# Tuning a minibinder against a hemerythrin-like protein

The target was a hemerythrin-like domain-containing protein from Actinomycetota.

Target sequence: MSDLIHELESEHASLVDSFNKIKRLEINSDGAPVQLQSIKVALLAHLKKENETVYPKLREESFNNLQLQRILDLFARDIVRLATVFIQFLDRYSHGGSQSDYTRDINRLSMIMSAFARREEDIIFSAYKDFTIGRAA

Starting binder: SIDELMDKLEELYDEIMDLIENFDDDDDDKKKKILKKIKKFLKILVKLIEKIIKKKKFSKELYLYIAYAKDQLNFFRYFVKNN

A model of the two together, with the target as the first chain:
Amino acid sequence: MSDLIHELESEHASLVDSFNKIKRLEINSDGAPVQLQSIKVALLAHLKKENETVYPKLREESFNNLQLQRILDLFARDIVRLATVFIQFLDRYSHGGSQSDYTRDINRLSMIMSAFARREEDIIFSAYKDFTIGRAA
Amino acid sequence: SIDELMDKLEELYDEIMDLIENFDDDDDDKKKKILKKIKKFLKILVKLIEKIIKKKKFSKELYLYIAYAKDQLNFFRYFVKNN
């Protein structure tokens, strides 16, 4: 198993854990902005890393493979949607807000994040390993 | 055709995700609209699988596409169950 995929899977687990922890965050507390900013930095760094490593390699391998191109286009849109929803969430709560609204919104965002992470691991990381590990012979 | 069914699935996916991203807790009409689109998504996915089998168009990439669509359906159902 490549070190890159192991790192990305570890980052998924860490992000999912972080989203679960902030479900209990008191949104109007003095520490809330720092915790939200920490998750923002981690998520955006993770998305940047995979966009600069895994996805370019798969795009290269998708030459003359229209179905793989279609799958990659779907994931590209998924990444944009996740980032957009997350930034909108952060903008909404940057100065506090309703605790019940925050709890609802973070629970939904956590579901979206977890589904995205699982989908990437099952499809994208699996495909990436096929192209990189299968060539080790 | 297989491509036409895939285009329709992708259109429905975008429509459902737009509704989910803008969903209000007490909007029963929007929830009903999401459920109707999920049923249509499932119907088209079944048609796609049947057509792939009939035409014997098995490939790894088509398998991955089906896996993606099934995961999306599972997420849609999970969302509705928890909202």

All structures and binding outcomes here were computed, and none was checked by experiment.

## Step 1: Histidine in place of Tyr65

The binder's Tyr65, in helix 3, lay against target Arg70 and Leu74. Histidine there likely made a looser binder than the starting design, which remained the current lead. It hydrogen-bonded to target Gln67 and packed against Arg70 and Ile71, but left Leu74. A larger, less polar ring probably suited that leucine better.

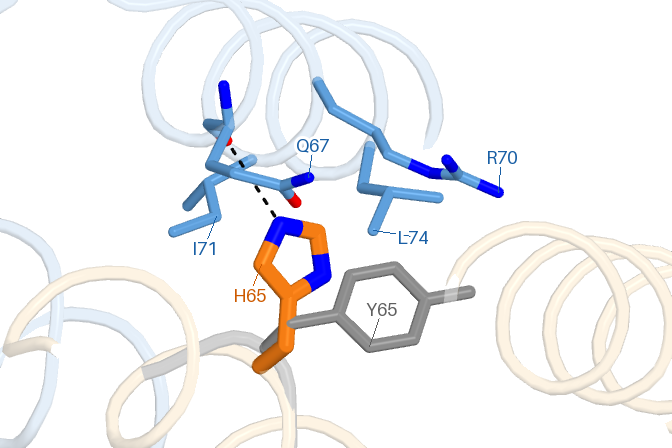
Histidine in place of Tyr65 near target Gln67, Arg70, Ile71 and Leu74, with the old side chain gray, the new one orange and target residues blue. Only one of the repeated predictions is pictured each time, with dashes for its possible hydrogen bonds; a bond that most other predictions lack is treated as absent in the text.

## Step 2: Serine in place of Asn82

Asn82, late in the binder's helix 3, only grazed target Met111. With serine, predicted binding was essentially unchanged, and the mutation was dropped. Serine settled against Met111, while binder Asp25 lost its salt bridge to target Arg104 and binder Glu10 its packing against target Arg70. These small shifts may have cancelled.

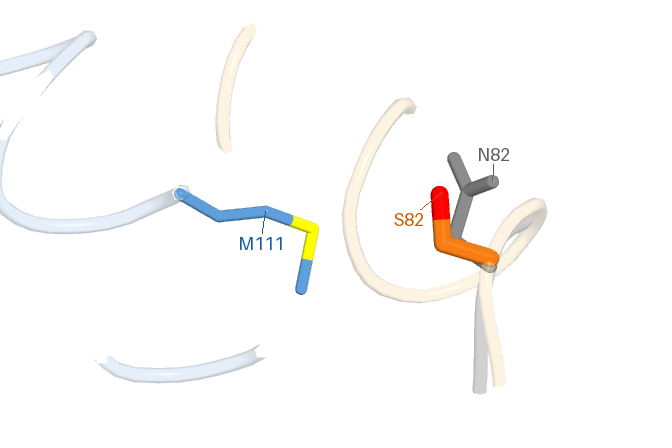
Serine in place of Asn82, with target Met111.

## Step 3: Proline in place of Glu61

The binder's Glu61, early in helix 3, hydrogen-bonded to target Asn65 and touched Gln67 and Leu68. Given proline, binding was expected to be unaltered, so the current lead stood. Proline touched only Asn65 and Gln67, suggesting that the hydrogen bond mattered little. A helix's first turn often accommodates proline.

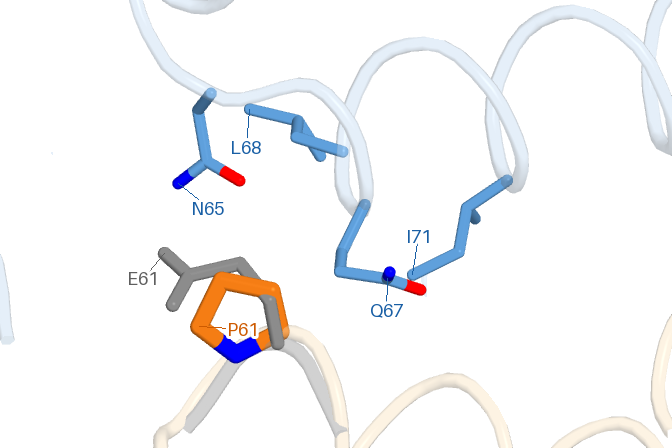
Proline in place of Glu61, with target Asn65, Gln67, Leu68 and Ile71.

## Step 4: Phenylalanine in place of Asp14, serine in place of Asp25, asparagine in place of Tyr68

The binder's Asp14, in helix 1, formed salt bridges with target Arg77 and Arg81, as did its loop residue Asp25 with Arg104 and Arg108. Binder Tyr68, in helix 3, nestled against target Leu74, Phe75, Arg119 and Ile123 and hydrogen-bonded to Asp78.

Together the mutations brought a large predicted loss of binding and were discarded. No reliable binding arrangement emerged. Removing both acids and a well-packed ring could explain this, but the blame could not be divided.

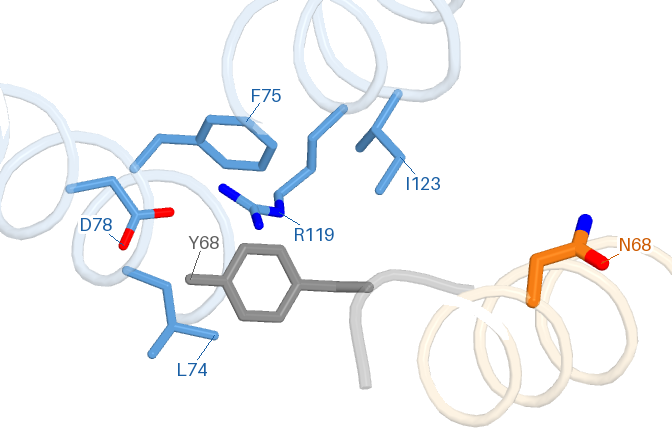
Asparagine in place of Tyr68, overlaid on the earlier design's pose, with target Leu74, Phe75, Asp78, Arg119 and Ile123.

## Step 5: Glutamine in place of Met17

Met17, in the binder's helix 1, rested on target Arg81. Glutamine likely made a tighter binder, and this design became the current lead. It kept the same contact, while binder Tyr68 gained packing against target Asp78 and binder Gln72 a hydrogen bond to target Arg119. The benefit may have come indirectly, through a small resettling of the interface.

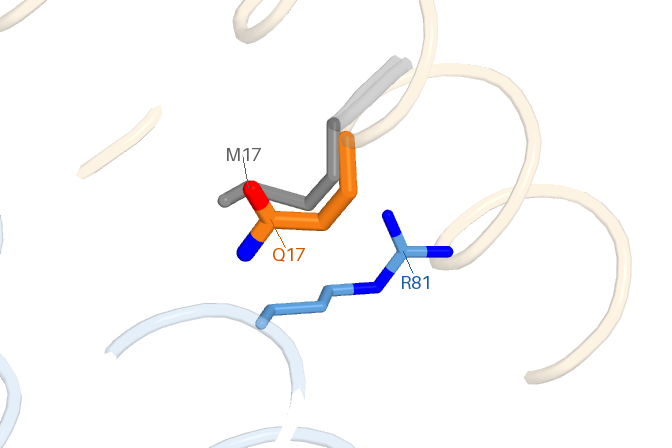
Glutamine in place of Met17, with target Arg81.

## Step 6: Proline in place of Asp25, glutamate in place of Asp71

The binder's Asp25 paired with target Arg104 and Arg108, and its Asp71, in helix 3, with Arg118 and Arg119. Predicted binding improved, and both mutations were carried forward.

Pro25 merely brushed Arg108. Glu71 packed against target Arg119 and Asp122, close to the latter's like charge. With the salt bridges gone, the contacts did not explain the gain. Proline might have stiffened the loop, but neither mutation was tested alone.

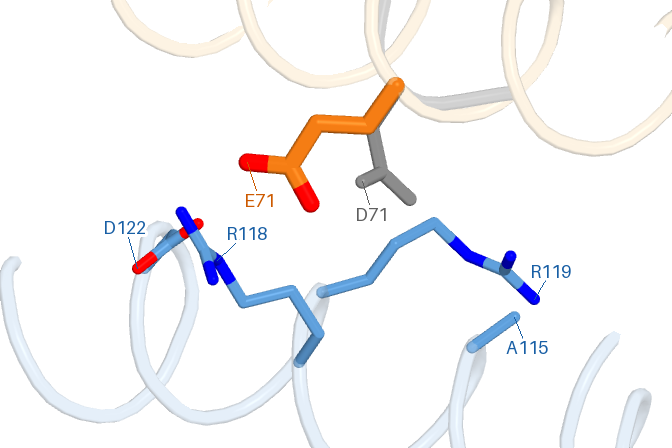
Glutamate in place of Asp71, with target Ala115, Arg118, Arg119 and Asp122.

## Step 7: Arginine in place of Lys60

Lys60, near the start of the binder's helix 3, formed a salt bridge with target Asp130. Given arginine, the expectation was unaltered binding, and lysine stayed. Arginine preserved the bridge and added a hydrogen bond to target Ser126. Either positive side chain apparently served.

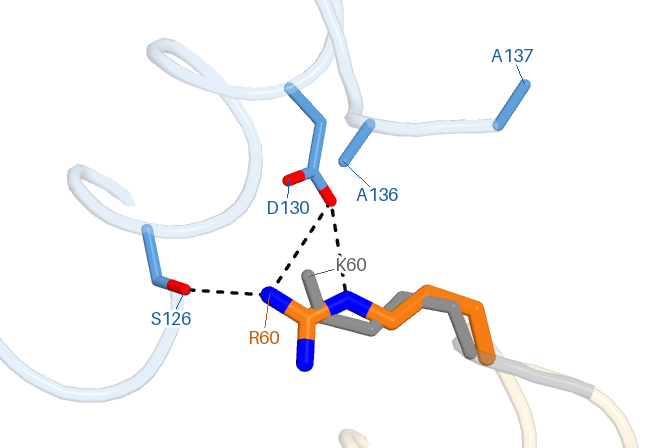
Arginine in place of Lys60, with target Ser126, Asp130, Ala136 and Ala137.

## Step 8: Proline in place of Glu10, arginine in place of Tyr68, glutamate in place of Asn82

The binder's Glu10, in helix 1, paired with target Arg70 and touched Leu74. Its Tyr68 occupied the patch around target Phe75, and its Asn82 skimmed target Met111.

The result was a severe predicted loss of binding, and the current lead stood. The binder found no dependable placement. Proline could have disrupted the middle of helix 1, and arginine may have fitted poorly on a largely hydrophobic patch beside target Arg119.

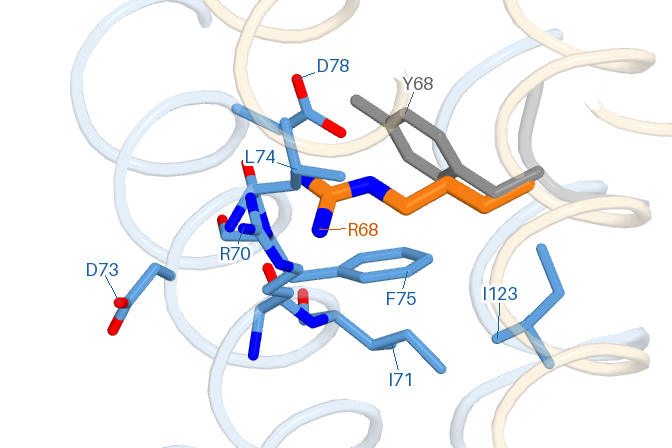
Arginine in place of Tyr68, overlaid on the earlier design's pose, with target Arg70, Ile71, Asp73, Leu74, Phe75, Asp78 and Ile123.

## Step 9: Methionine in place of Pro25, serine in place of Glu61, phenylalanine in place of Tyr65

The binder's Pro25 hardly reached target Arg108, its Glu61 hydrogen-bonded to target Asn65, and its Tyr65 covered target Arg70, Ile71 and Leu74. The trio likely left binding neither tighter nor looser and was not kept.

Met25 made no lasting contact, Ser61 retained the hydrogen bond, and Phe65 still covered Arg70 and Leu74. Unlike histidine, phenylalanine preserved the leucine contact, hinting that the ring mattered more than tyrosine's hydroxyl.

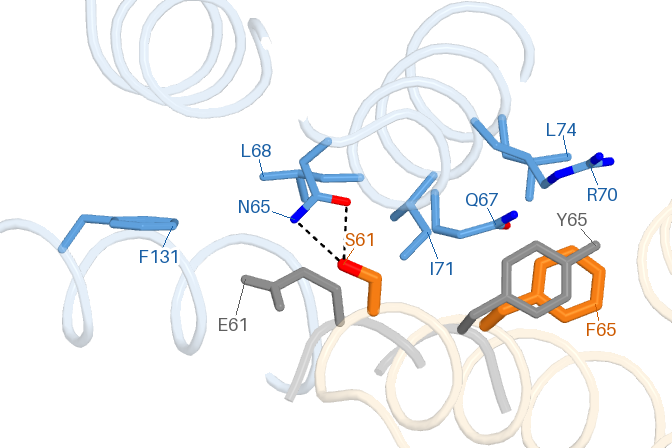
Serine in place of Glu61 and phenylalanine in place of Tyr65, with target Asn65, Gln67, Leu68, Arg70, Ile71, Leu74 and Phe131.

## Step 10: Glutamate in place of Asp3, glutamate in place of Tyr78, glutamine in place of Asn83

The binder's Asp3, in helix 1, formed a salt bridge with target Arg70. Its Tyr78, in helix 3, leaned on target Met111, and its terminal Asn83 packed against and hydrogen-bonded to target Arg108. The computed verdict was improved binding, making this the current lead.

Glu3 and Glu78 scarcely touched those partners, and Gln83 kept only the hydrogen bond. These thinner contacts did not explain the gain. Extra negative charge may have suited the arginine-rich target surface.

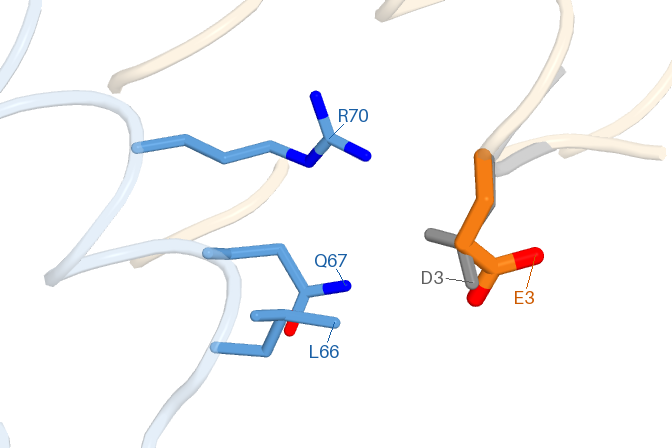
Glutamate in place of Asp3, with target Leu66, Gln67 and Arg70.

## Step 11: Asparagine in place of Gln83

The binder's Gln83 hydrogen-bonded to target Arg108. With asparagine restored, binding was expected to be unaltered, and glutamine stayed. Asn83 kept the bond and regained packing against Arg108, while binder Phe23 lost its own packing there. The previous gain therefore probably came from Glu3, Glu78 or both.

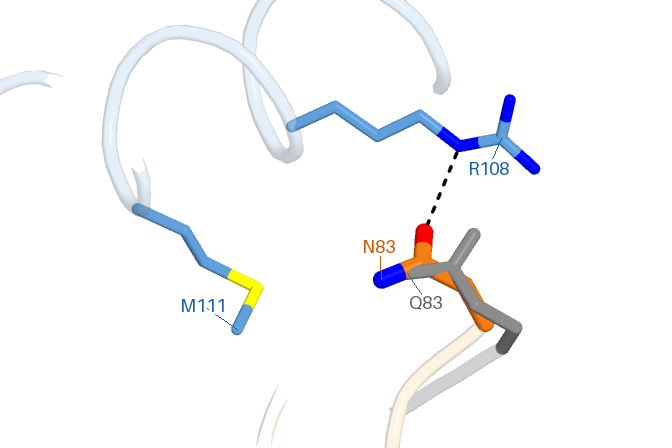
Asparagine in place of Gln83, with target Arg108 and Met111.

## Step 12: Phenylalanine in place of Gln17, arginine in place of Lys60

The binder's Gln17 lay on target Arg81, and its Lys60 paired with target Asp130. The mutations produced no appreciable change in predicted binding and were set aside.

Phe17 also packed against Arg81, and Arg60 again reached target Ser126 and Asp130. Binder Tyr13 lost its hydrogen bond to target Asp78, and binder Asp18 its bridge to Arg81. Tolerance of phenylalanine suggested that polarity alone had not explained glutamine's earlier advantage.

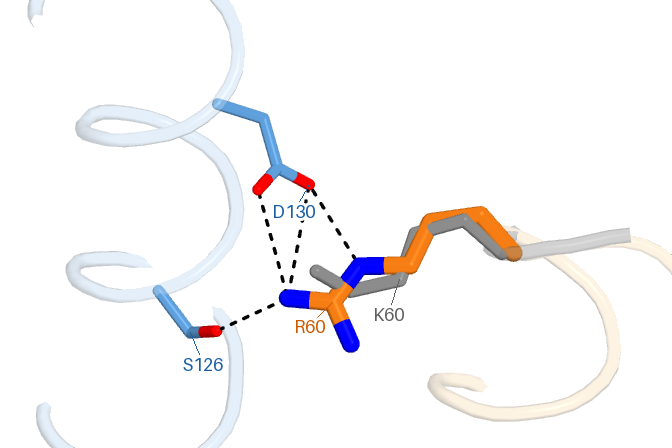
Arginine in place of Lys60, with target Ser126 and Asp130.

## Step 13: Lysine in place of Tyr68, valine in place of Asn82

The binder's Tyr68 spanned target Leu74, Phe75, Asp78, Arg119 and Ile123, while its Asn82 now packed against target Met111. This pair likely made a far looser binder and was rejected.

Val82 still met Met111. Lys68 retained hydrophobic contacts and formed a salt bridge with Asp78, but brought positive charge near Arg119. Binder Tyr13, Ala67 and Glu71 also lost contacts. Repulsion and the missing ring were plausible causes, though valine's share was unknown.

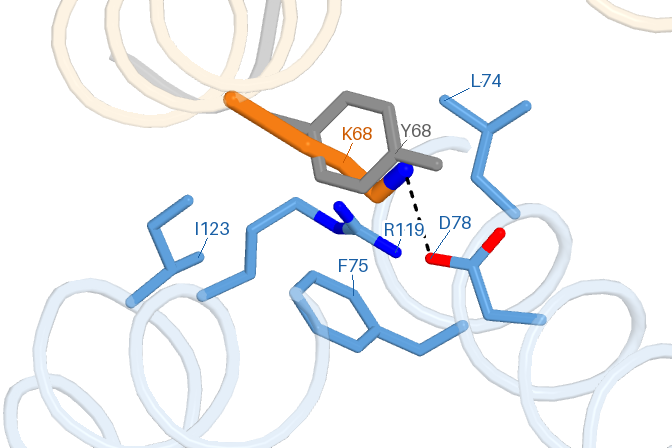
Lysine in place of Tyr68, with target Leu74, Phe75, Asp78, Arg119 and Ile123.

## Step 14: Glutamine in place of Met6, lysine in place of Leu35, isoleucine in place of Leu62

The binder's Met6, in helix 1, touched target Arg70, and its Leu62, in helix 3, touched target Gln67. Leu35, in its helix 2, had no persistent target contact. Predicted binding held level, as did the current lead.

Gln6 kept Arg70 and hydrogen-bonded to Gln67, Ile62 still met Gln67, and Lys35 stayed clear. Binder Tyr13's lost packing against target Leu74 may have offset the new bond.

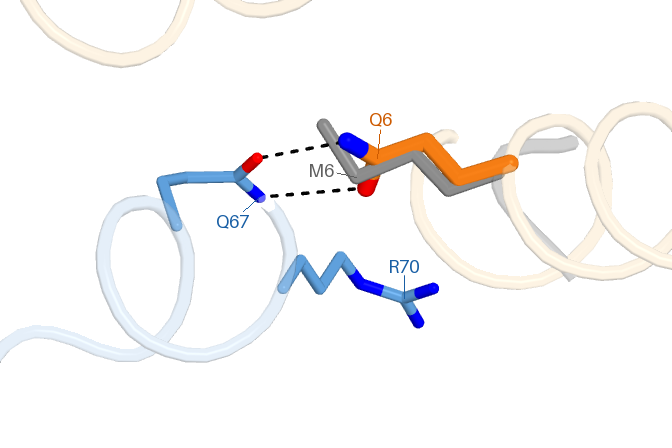
Glutamine in place of Met6, with target Gln67 and Arg70.

## Step 15: Phenylalanine in place of Glu61

The binder's Glu61 hydrogen-bonded to target Asn65 and packed against Leu68. Given phenylalanine, binding was expected to stay about the same, and glutamate remained. The ring gave up the bond but touched target Asn65, Leu68 and Phe131, apparently an even trade.

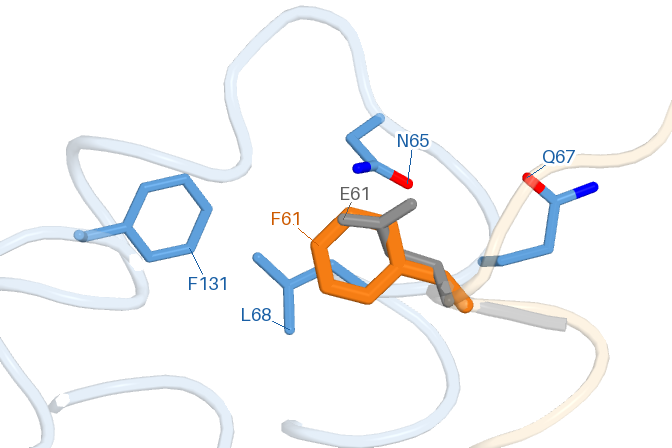
Phenylalanine in place of Glu61, with target Asn65, Gln67, Leu68 and Phe131.

## Step 16: Lysine in place of Glu21, leucine in place of Glu78

The binder's Glu21, in helix 1, formed a salt bridge with target Arg81, while its Glu78 grazed target Met111. The mutations caused a large predicted loss of binding and were discarded.

Lys21 lost the bridge and only brushed target Thr84 and Gln88, while Leu78 remained barely in contact with Met111. Charge reversal beside Arg81 was the likelier cause, although both mutations removed an acid and neither was isolated.

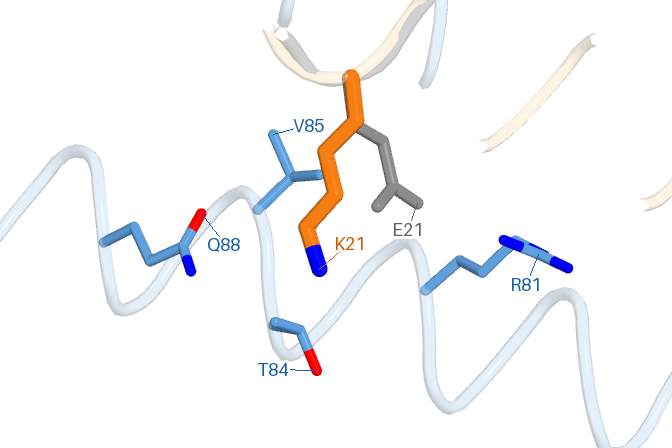
Lysine in place of Glu21, with target Arg81, Thr84, Val85 and Gln88.

## Step 17: Tyrosine in place of Glu61

The binder's Glu61 still engaged target Asn65 and Leu68. Tyrosine likely made the binder neither tighter nor looser and was not adopted. Like phenylalanine, it exchanged the hydrogen bond for contact with target Phe131, further evidence of a permissive position.

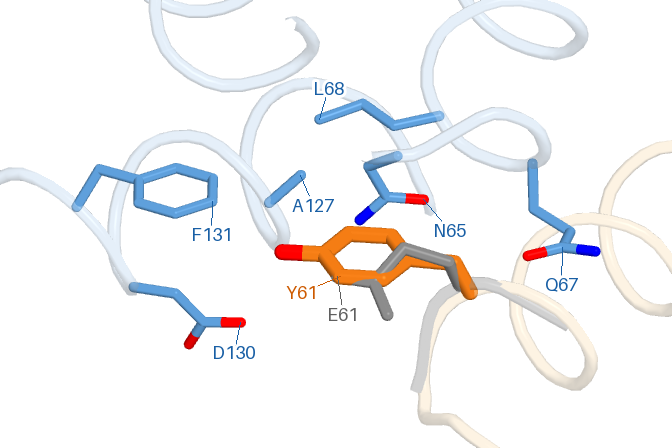
Tyrosine in place of Glu61, with target Asn65, Gln67, Leu68, Ala127, Asp130 and Phe131.

## Step 18: Glutamine in place of Met6, glutamate in place of Lys51

The binder's Met6 rested on target Arg70, while its Lys51, in helix 2, made no stable target contact. Predicted binding was unchanged, and neither mutation was kept.

Gln6 again hydrogen-bonded to target Gln67, and binder Tyr13 again left target Leu74. Glu51 stayed out of contact, suggesting that negative charge added away from the interface offered little.

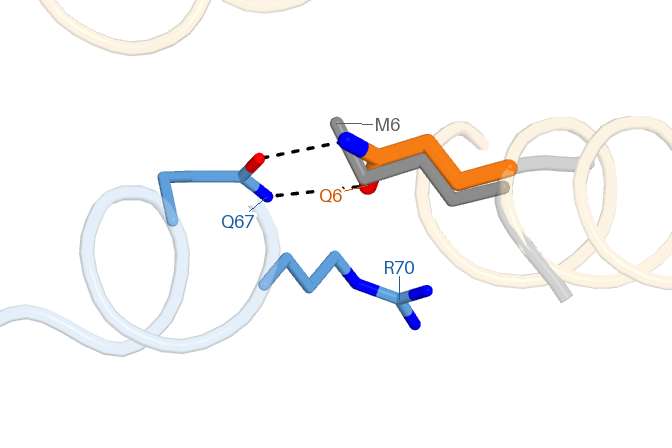
Glutamine in place of Met6, with target Gln67 and Arg70.

## The final design

The best design came from step 10 and carried Glu3, Gln17, Pro25, Glu71, Glu78 and Gln83. It was predicted to bind far better than the start, with a confidently modelled interface.

Final binder: SIEELMDKLEELYDEIQDLIENFDPDDDDKKKKILKKIKKFLKILVKLIEKIIKKKKFSKELYLYIAYAKEQLNFFREFVKNQ

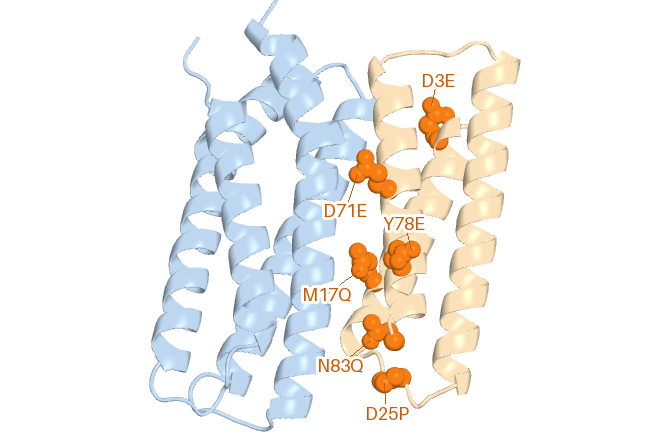
The final complex, with the target pale blue, the binder pale orange and side chains that differ from the start as orange spheres.

## What this target wants from a binder

The predictions favored acids along binder helix 1, with Asp7, Glu10, Asp14, Asp18 and Glu21 facing the row formed by target Arg70, Arg77 and Arg81. Glutamine was preferred to methionine at binder position 17, and phenylalanine appeared tolerable.

On helix 3, they favored aromatic rings: binder Tyr68 against target Leu74, Phe75 and Ile123, bonded to Asp78, and tyrosine or phenylalanine at binder position 65 over target Leu74. Binder Tyr13, Phe23, Phe75 and Phe79 supplied further packing but were never varied.

The edges appeared more forgiving. Binder position 60 accepted lysine or arginine opposite target Asp130, position 83 accepted either amide beside target Arg108, and position 61 took very different side chains. Extra hydrogen bonds at the edges brought no evident predicted gain.

The predictions argued against histidine at binder position 65 and against replacing Tyr68, placing lysine at 21 or putting proline in the middle of helix 1. Only the histidine warning rested on a single mutation, and the others were inferred from combinations.